Student: The starting design is a nanobody against large ribosomal subunit protein uL24 from Chromohalobacter salexigens.

Target: MRKIKRDDEVIVIAGKDKGKRGTIKRVLQDGCYVVSGVNMIKRHTKPNPMQGKQGGIVEREAPIHASNVAIFNQETGKADRVGFQIQEDGTKVRIYKSTQKQIDA

Starting nanobody: EVQLVESGGGLVQPGGSLRLSCTASGMISRIFGMGWYRQAPGNQRELAATIFSDGDTEYADSVKGRFTISRDKNTVYLQMNSLKPEDTAVYYCHLERIVGRNGVAEYWGQGTQVTVSS

Computed backbone of the complex, before any changes:
């Protein structure tokens, strides 16, 4: 079971976007995430230098390494860690370590 | 340095099909996404389809249901079915790779012409 999943709210804990919050949009294979509103880059839509130069500029989220993000605990207003808890029916659920509350509502 | 080589373009009648391919050579680790953009005469280049390293895909609304993107290692394919005259464009292969902890490098092919005309 993964600690951080798509749709989790996370906070950036290191790097240029430290302190920004966002939602996981993608979980990538090489230990990176795409987080909404985090690590915004500009992408040019006109790569043909022979025809001209100017095209549209589109901003989108670039990947950020997992070591730079943590789960965000809205109750405490702080970064937290993901733990696991076995429920009475044997189901394993994710919890916020600081509050012991379930992450998935 | 990454180089992208496209193939599979050509002339086709409306309703026809084409399959584009693009192979990345050179430094090919940490691919974030590969895909295709297209540019018709007089227009800006626009996304046609992208496949990300997590397997998720993104399509322009104008091609949904007709185009299918897939990837095998360093090669991306675009299956284009039910082609229409408005699909006429130069199709450019696009690759993004992750650099460092939060950087992205992008690469473009030289383009392959697709013409849909009777």

How does it sit?

Tutor: The structures and binding effects here are all computed, not measured. Numbering is sequential along each chain, not by an antibody scheme.

In CDR1, binder F32 rests on target L28, V34 and P63, while R30 pairs with target D30. CDR2 brings F52 and D56 to target R26, and D54 to L28. In CDR3, E96 forms salt bridges with target R43 and R60, E106 pairs with R43, I98 lies against C32 and P63, and R101 and N102 hydrogen-bond to H65 and N39, respectively.

Student: Call the best design so far the parent. Does S53->L in CDR2, with N102->T in CDR3, bring about stronger binding?

Tutor: No, predicted binding weakens sharply. In the parent, S53 only grazes target L28 and Q29, and N102 has a backbone hydrogen bond to N39. The mutant has no reliable placement, and this pair alone cannot tell us which swap is responsible.

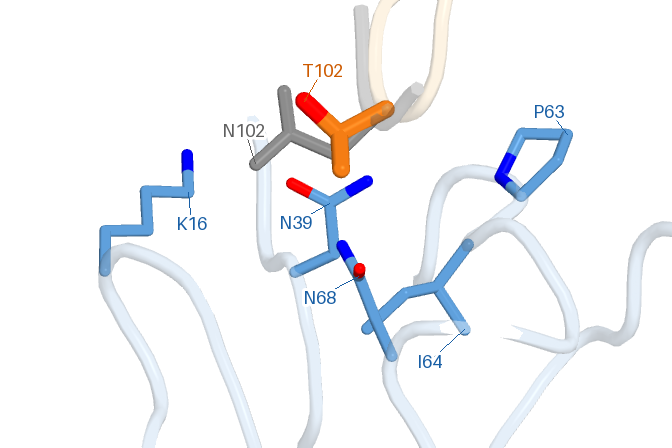
N102->T near target N39, P63 and I64, with the old side chain gray, the new one orange and target residues blue. These views use one predicted model apiece and draw its polar contacts as dashes; the text goes by what most predictions agree on, which may be fewer bonds.

Student: Would the CDR3 mutant E96->V outcompete the parent?

Tutor: No, it is predicted to lose. E96 pairs with target R43 and R60, and with valine the binder finds no convincing pose. A short nonpolar side chain probably offers little in return for those salt bridges.

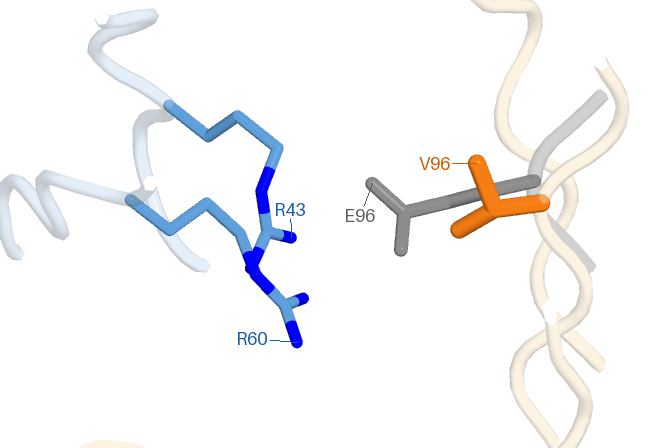
E96->V with target R43 and R60.

Student: Is binding preserved, improved or reduced following G33->L in CDR1 and R101->S in CDR3?

Tutor: Greatly improved, by prediction. G33 has no lasting contact, whereas leucine brushes target R60. S101 keeps the backbone-to-backbone hydrogen bond with target H65 but gives up arginine's other contacts with H65 and S67. Binder D54 and E58 gain salt bridges to R26, while Y37 lets go of R43 and V104 of A62. Better charge pairing may contribute, but neither swap can be credited alone. This mutant becomes the parent.

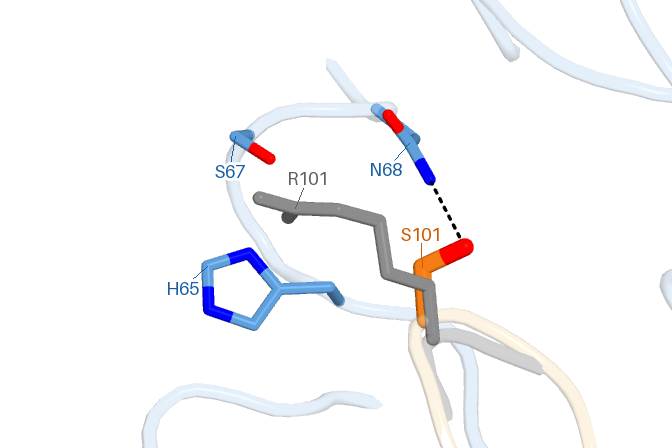
R101->S with target H65, S67 and N68.

Student: What happens to binding with D54->Y in CDR2?

Tutor: It is expected to go down. Aspartate forms a salt bridge with target R26; tyrosine lies against R26 and L28 but has no charge. Binder E58 also loses its bridge to R26, and F52 moves from R26 to R60. The ring seems to unsettle the group around that arginine.

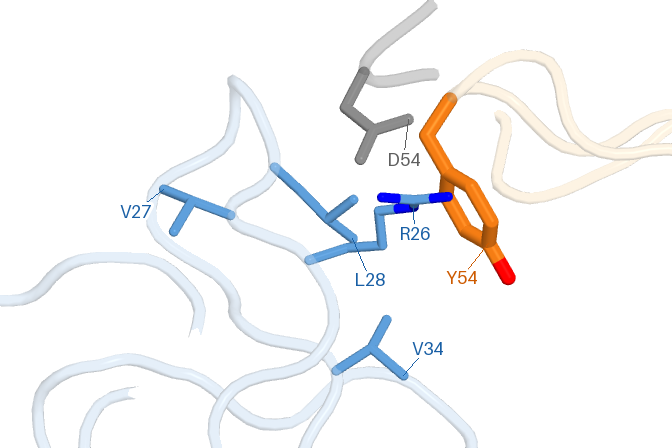
D54->Y with target R26, V27, L28 and V34.

Student: Does E96->Y give better affinity than the parent has?

Tutor: Yes, better predicted affinity. The salt bridges to target R43 and R60 go, but tyrosine leans on I41 and hydrogen-bonds to R43. Binder E58 now pairs with R60, L33 settles against it, and V104 reaches I41. Unlike valine, tyrosine has both length and a polar tip, which may matter more here than charge. Y96 is carried forward.

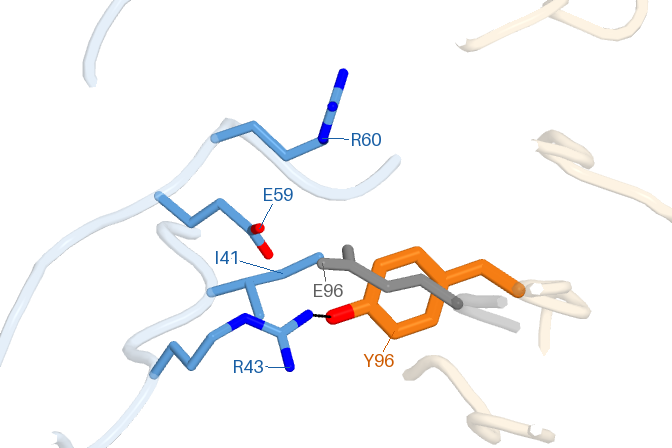
E96->Y with target I41, R43, E59 and R60.

Student: Judge D54->I with E58->W, both in CDR2: does binding drop?

Tutor: Yes, the prediction drops steeply. In this parent D54 pairs with target R6 and R26, and E58 with R26 and R60. The mutant has no dependable pose. Replacing both acids with hydrophobic groups plausibly leaves those arginines short of partners, though each swap's share is unknown.

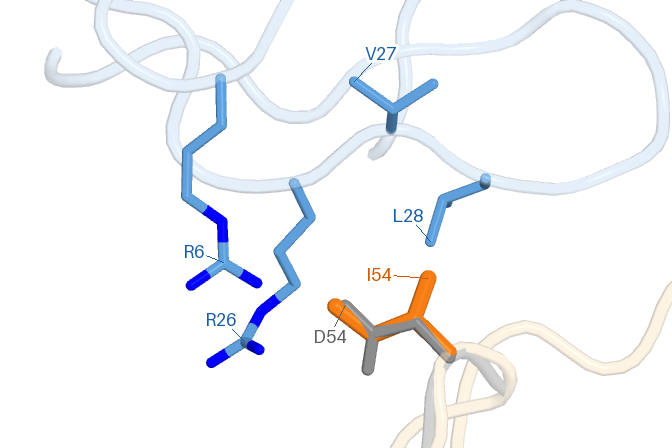
D54->I laid onto the parent's pose, with target R6, R26, V27 and L28.

Student: Does T50->N in CDR2 strengthen binding?

Tutor: No, modelled binding matches the parent's. Either small polar residue only skims target R60. Binder Y96 gains a hydrogen bond to E59 and E58 loses its bridge to R26, changes that may offset each other. T50 stays.

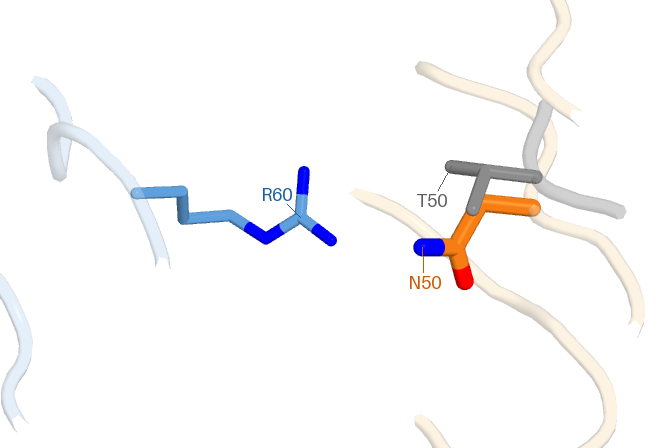
T50->N with target R60.

Student: Would R97->K in CDR3 outcompete the parent?

Tutor: Plausibly not; the predictions look evenly matched. Neither residue makes sustained contact with the target, and the positive charge is unchanged, so the interface probably notices little. R97 stays.

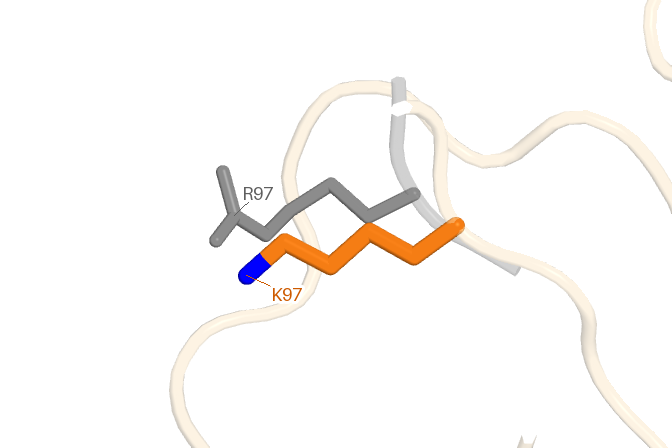
R97->K, with no target residue close enough to be drawn.

Student: Is binding preserved, improved or reduced by F32->L in CDR1 with D54->Y?

Tutor: Heavily reduced, in the model. The parent's F32 covers target L28, V34 and P63, and D54 pairs with R6 and R26; the mutant cannot be placed with confidence. D54->Y alone costs less in an earlier parent, which hints that losing the ring at 32 adds to the damage.

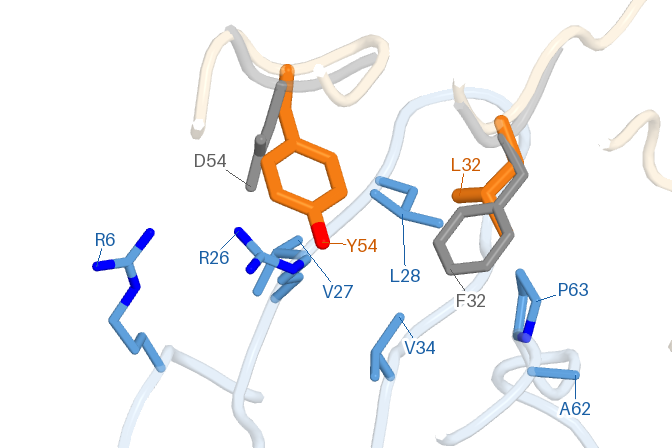
F32->L and D54->Y laid onto the parent's pose, with target R6, R26, L28, V34 and P63.

Student: What happens with E58->Q?

Tutor: Predicted binding goes down. Glutamate bridges target R26 and R60, whereas glutamine hardly meets them. Binder T50 picks up a hydrogen bond to R60 and L47 reaches V58, while I98 loses C32. Since glutamine is nearly the same shape, the negative charge is probably what counts.

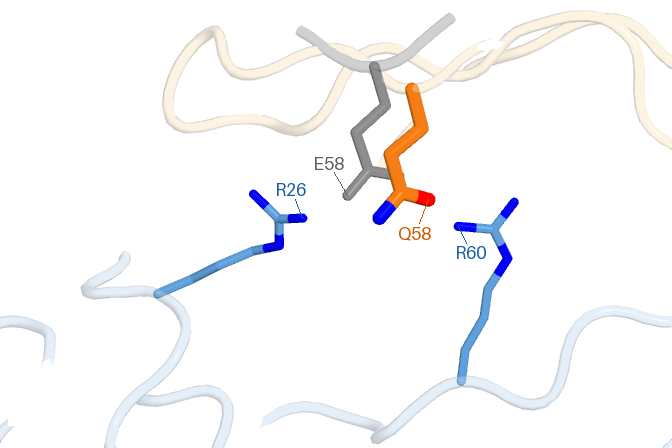
E58->Q with target R26 and R60.

Student: Does F32->V, with I98->L in CDR3, give better affinity?

Tutor: No, far poorer computed affinity. F32 and I98 share target P63, with F32 also covering L28 and V34, and I98 touching C32. No trustworthy pose remains. Shrinking one and reshaping the other may spoil their fit on this hydrophobic patch, but the effects cannot be separated.

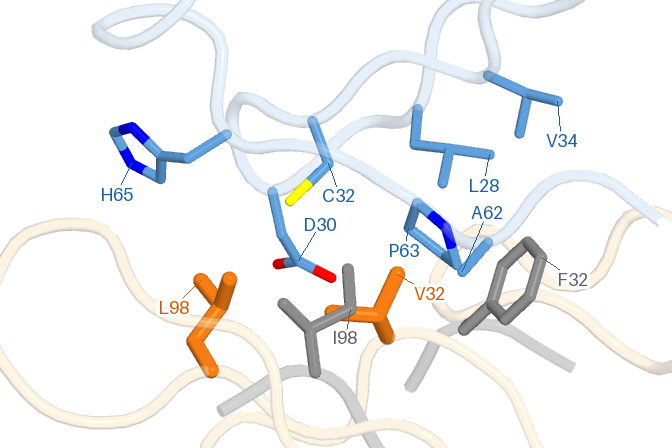
F32->V and I98->L with target L28, C32, V34 and P63.

Student: Judge F32->L by itself: does binding drop?

Tutor: Yes, it is predicted to drop a long way. The ring's contacts with target L28, V34 and P63 give way to an uncertain pose, so this swap is damaging even without D54->Y. Leucine is hydrophobic too, suggesting that the patch needs the ring's breadth and flatness.

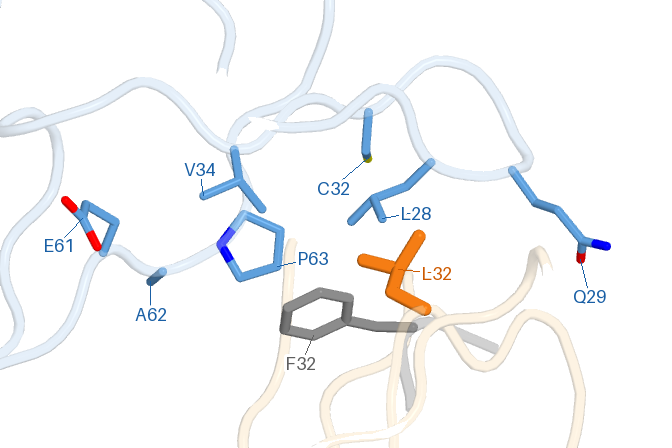
F32->L with target L28, V34 and P63.

Student: Does F32->Y bring about stronger binding?

Tutor: Yes, stronger binding is predicted. Tyrosine keeps the contacts with target L28, V34 and P63 and adds a hydrogen bond to the backbone of E61. The binder's framework also engages: Y37 meets I57 and hydrogen-bonds to the backbone of V58, and Q44 touches G55. The hydroxyl seems to add an anchor without disturbing the ring's fit. This is the new parent.

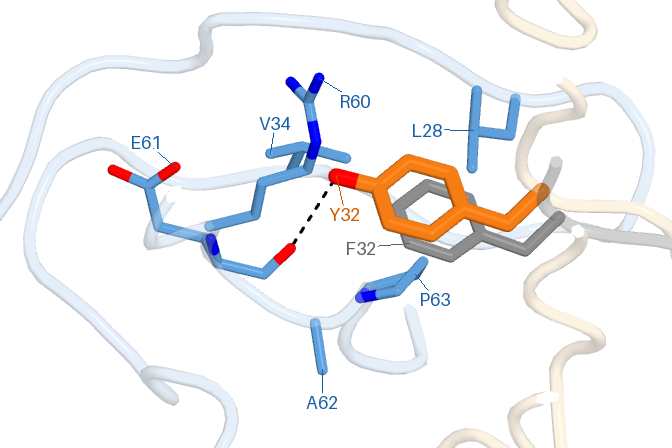
F32->Y with target L28, V34, E61 and P63.

Student: Would F52->D in CDR2, with S101->T, outcompete it?

Tutor: No, it is expected to lose by a wide margin, with no credible pose. In the parent, F52 lies against target R26 and R60, and S101 bonds to H65 through the backbone. Threonine could in principle keep that bond, so I suspect the lost ring, though neither swap is isolated. Being near arginines may not be reason enough for an acid.

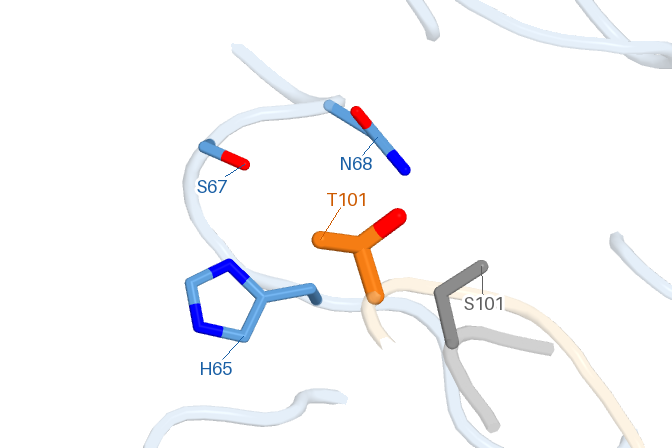
S101->T with target H65, S67 and N68.

Student: Is binding preserved, improved or reduced by N102->T alone?

Tutor: Preserved, as modelled. The backbone hydrogen bond to target N39 survives, and threonine adds contact with I64, while binder D54 sits less snugly on R26. This points to S53->L as the trouble in the first mutant, although the parents differ. N102 stays.

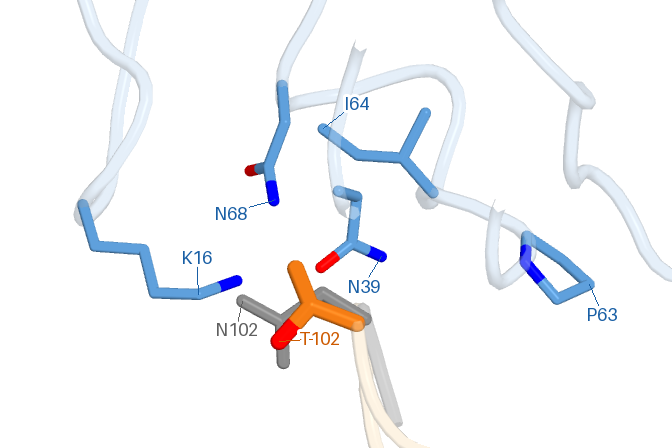
N102->T with target N39, P63 and I64.

Student: What happens with D54->T and S101->F together?

Tutor: Predicted binding stays put. T54 gives up the salt bridge and only grazes target R26, V27 and L28. F101 keeps the backbone bond to H65 and rests against that residue. Binder F52 loses contact with R60, and D56 fits less closely on R26. A gain might mask a loss, or both swaps might be harmless. Neither is kept.

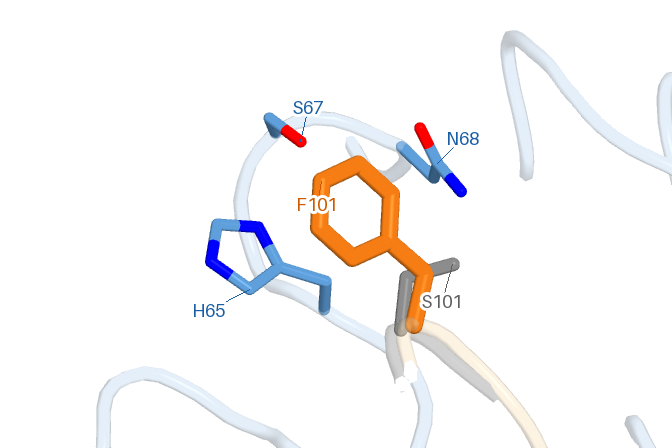
S101->F with target H65, S67 and N68.

Student: Does Y32->W give better affinity?

Tutor: No, much poorer predicted affinity. Tryptophan keeps target V34 and P63 and spreads onto I41, R60, E61 and A62, but loses L28 and the hydrogen bond to E61. Binder Y37 and L47 come away from the I57 and V58 stretch, though W108 gains R43. The larger ring appears to shift the binder out of its better fit.

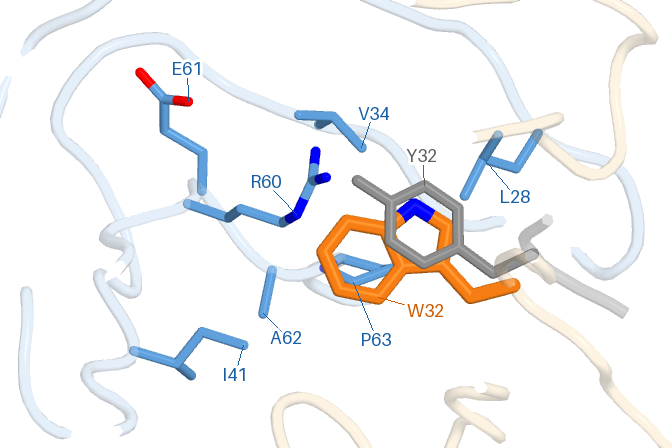
Y32->W with target L28, V34, I41, R60, E61 and P63.

Student: Judge Y32->N: does binding drop?

Tutor: Yes, computed binding falls sharply, and no pose is well supported. Asparagine can form hydrogen bonds, but it probably can neither cover target L28, V34 and P63 nor reach E61 as tyrosine does.

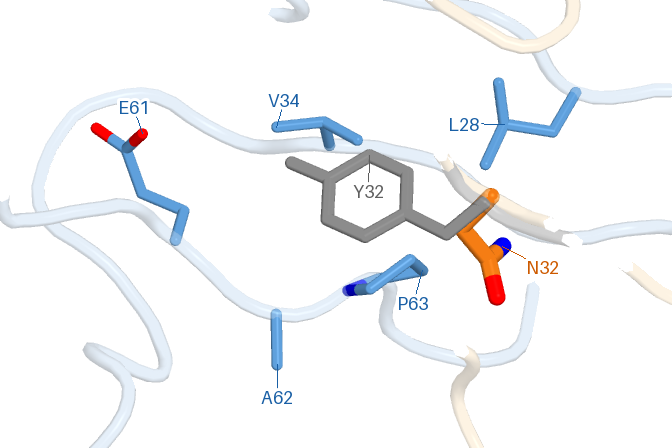
Y32->N laid onto the parent's pose, with target L28, V34, E61 and P63.

Student: Which design comes out best overall?

Tutor: The one carrying F32->Y, G33->L, E96->Y and R101->S. Its predicted binding is far better than the start's, and its modelled interface is confident.

Final nanobody: EVQLVESGGGLVQPGGSLRLSCTASGMISRIYLMGWYRQAPGNQRELAATIFSDGDTEYADSVKGRFTISRDKNTVYLQMNSLKPEDTAVYYCHLYRIVGSNGVAEYWGQGTQVTVSS

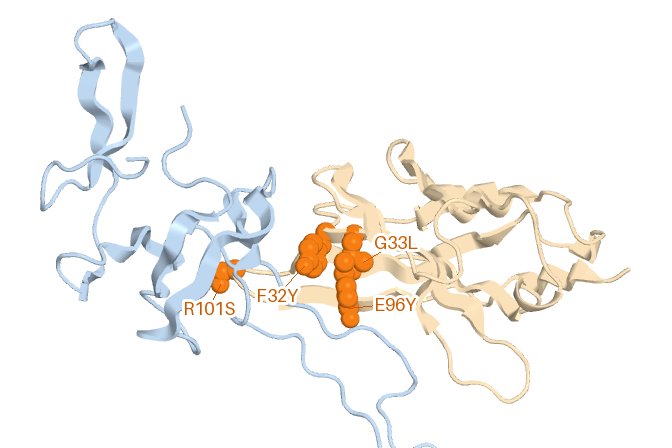
The final complex, with the target pale blue, the binder pale orange and side chains that differ from the start as orange spheres.

Student: So what does this target want from a binder?

Tutor: The predictions favor a six-membered aromatic ring at binder position 32, over target L28, V34 and P63, preferably tyrosine for its bond to the E61 backbone. At 96 they favor tyrosine again, reaching target I41 and R43.

Around target R26 and R60, they favor binder acids, most clearly E58, with D54 and D56 alongside and F52 and L33 supplying packing. Binder I98 adds cover on P63, and framework residues line the target loop from G55 to V58. Positions 101 and 102 bond through the backbone and seem to allow more variety, while conservative swaps at 50 and 97 change little.

They disfavor leucine, asparagine or tryptophan at 32, valine at 96, tyrosine at 54 and loss of the charge at 58. Changes at 52, 53 and 98 deserve caution, though they appear only in paired swaps.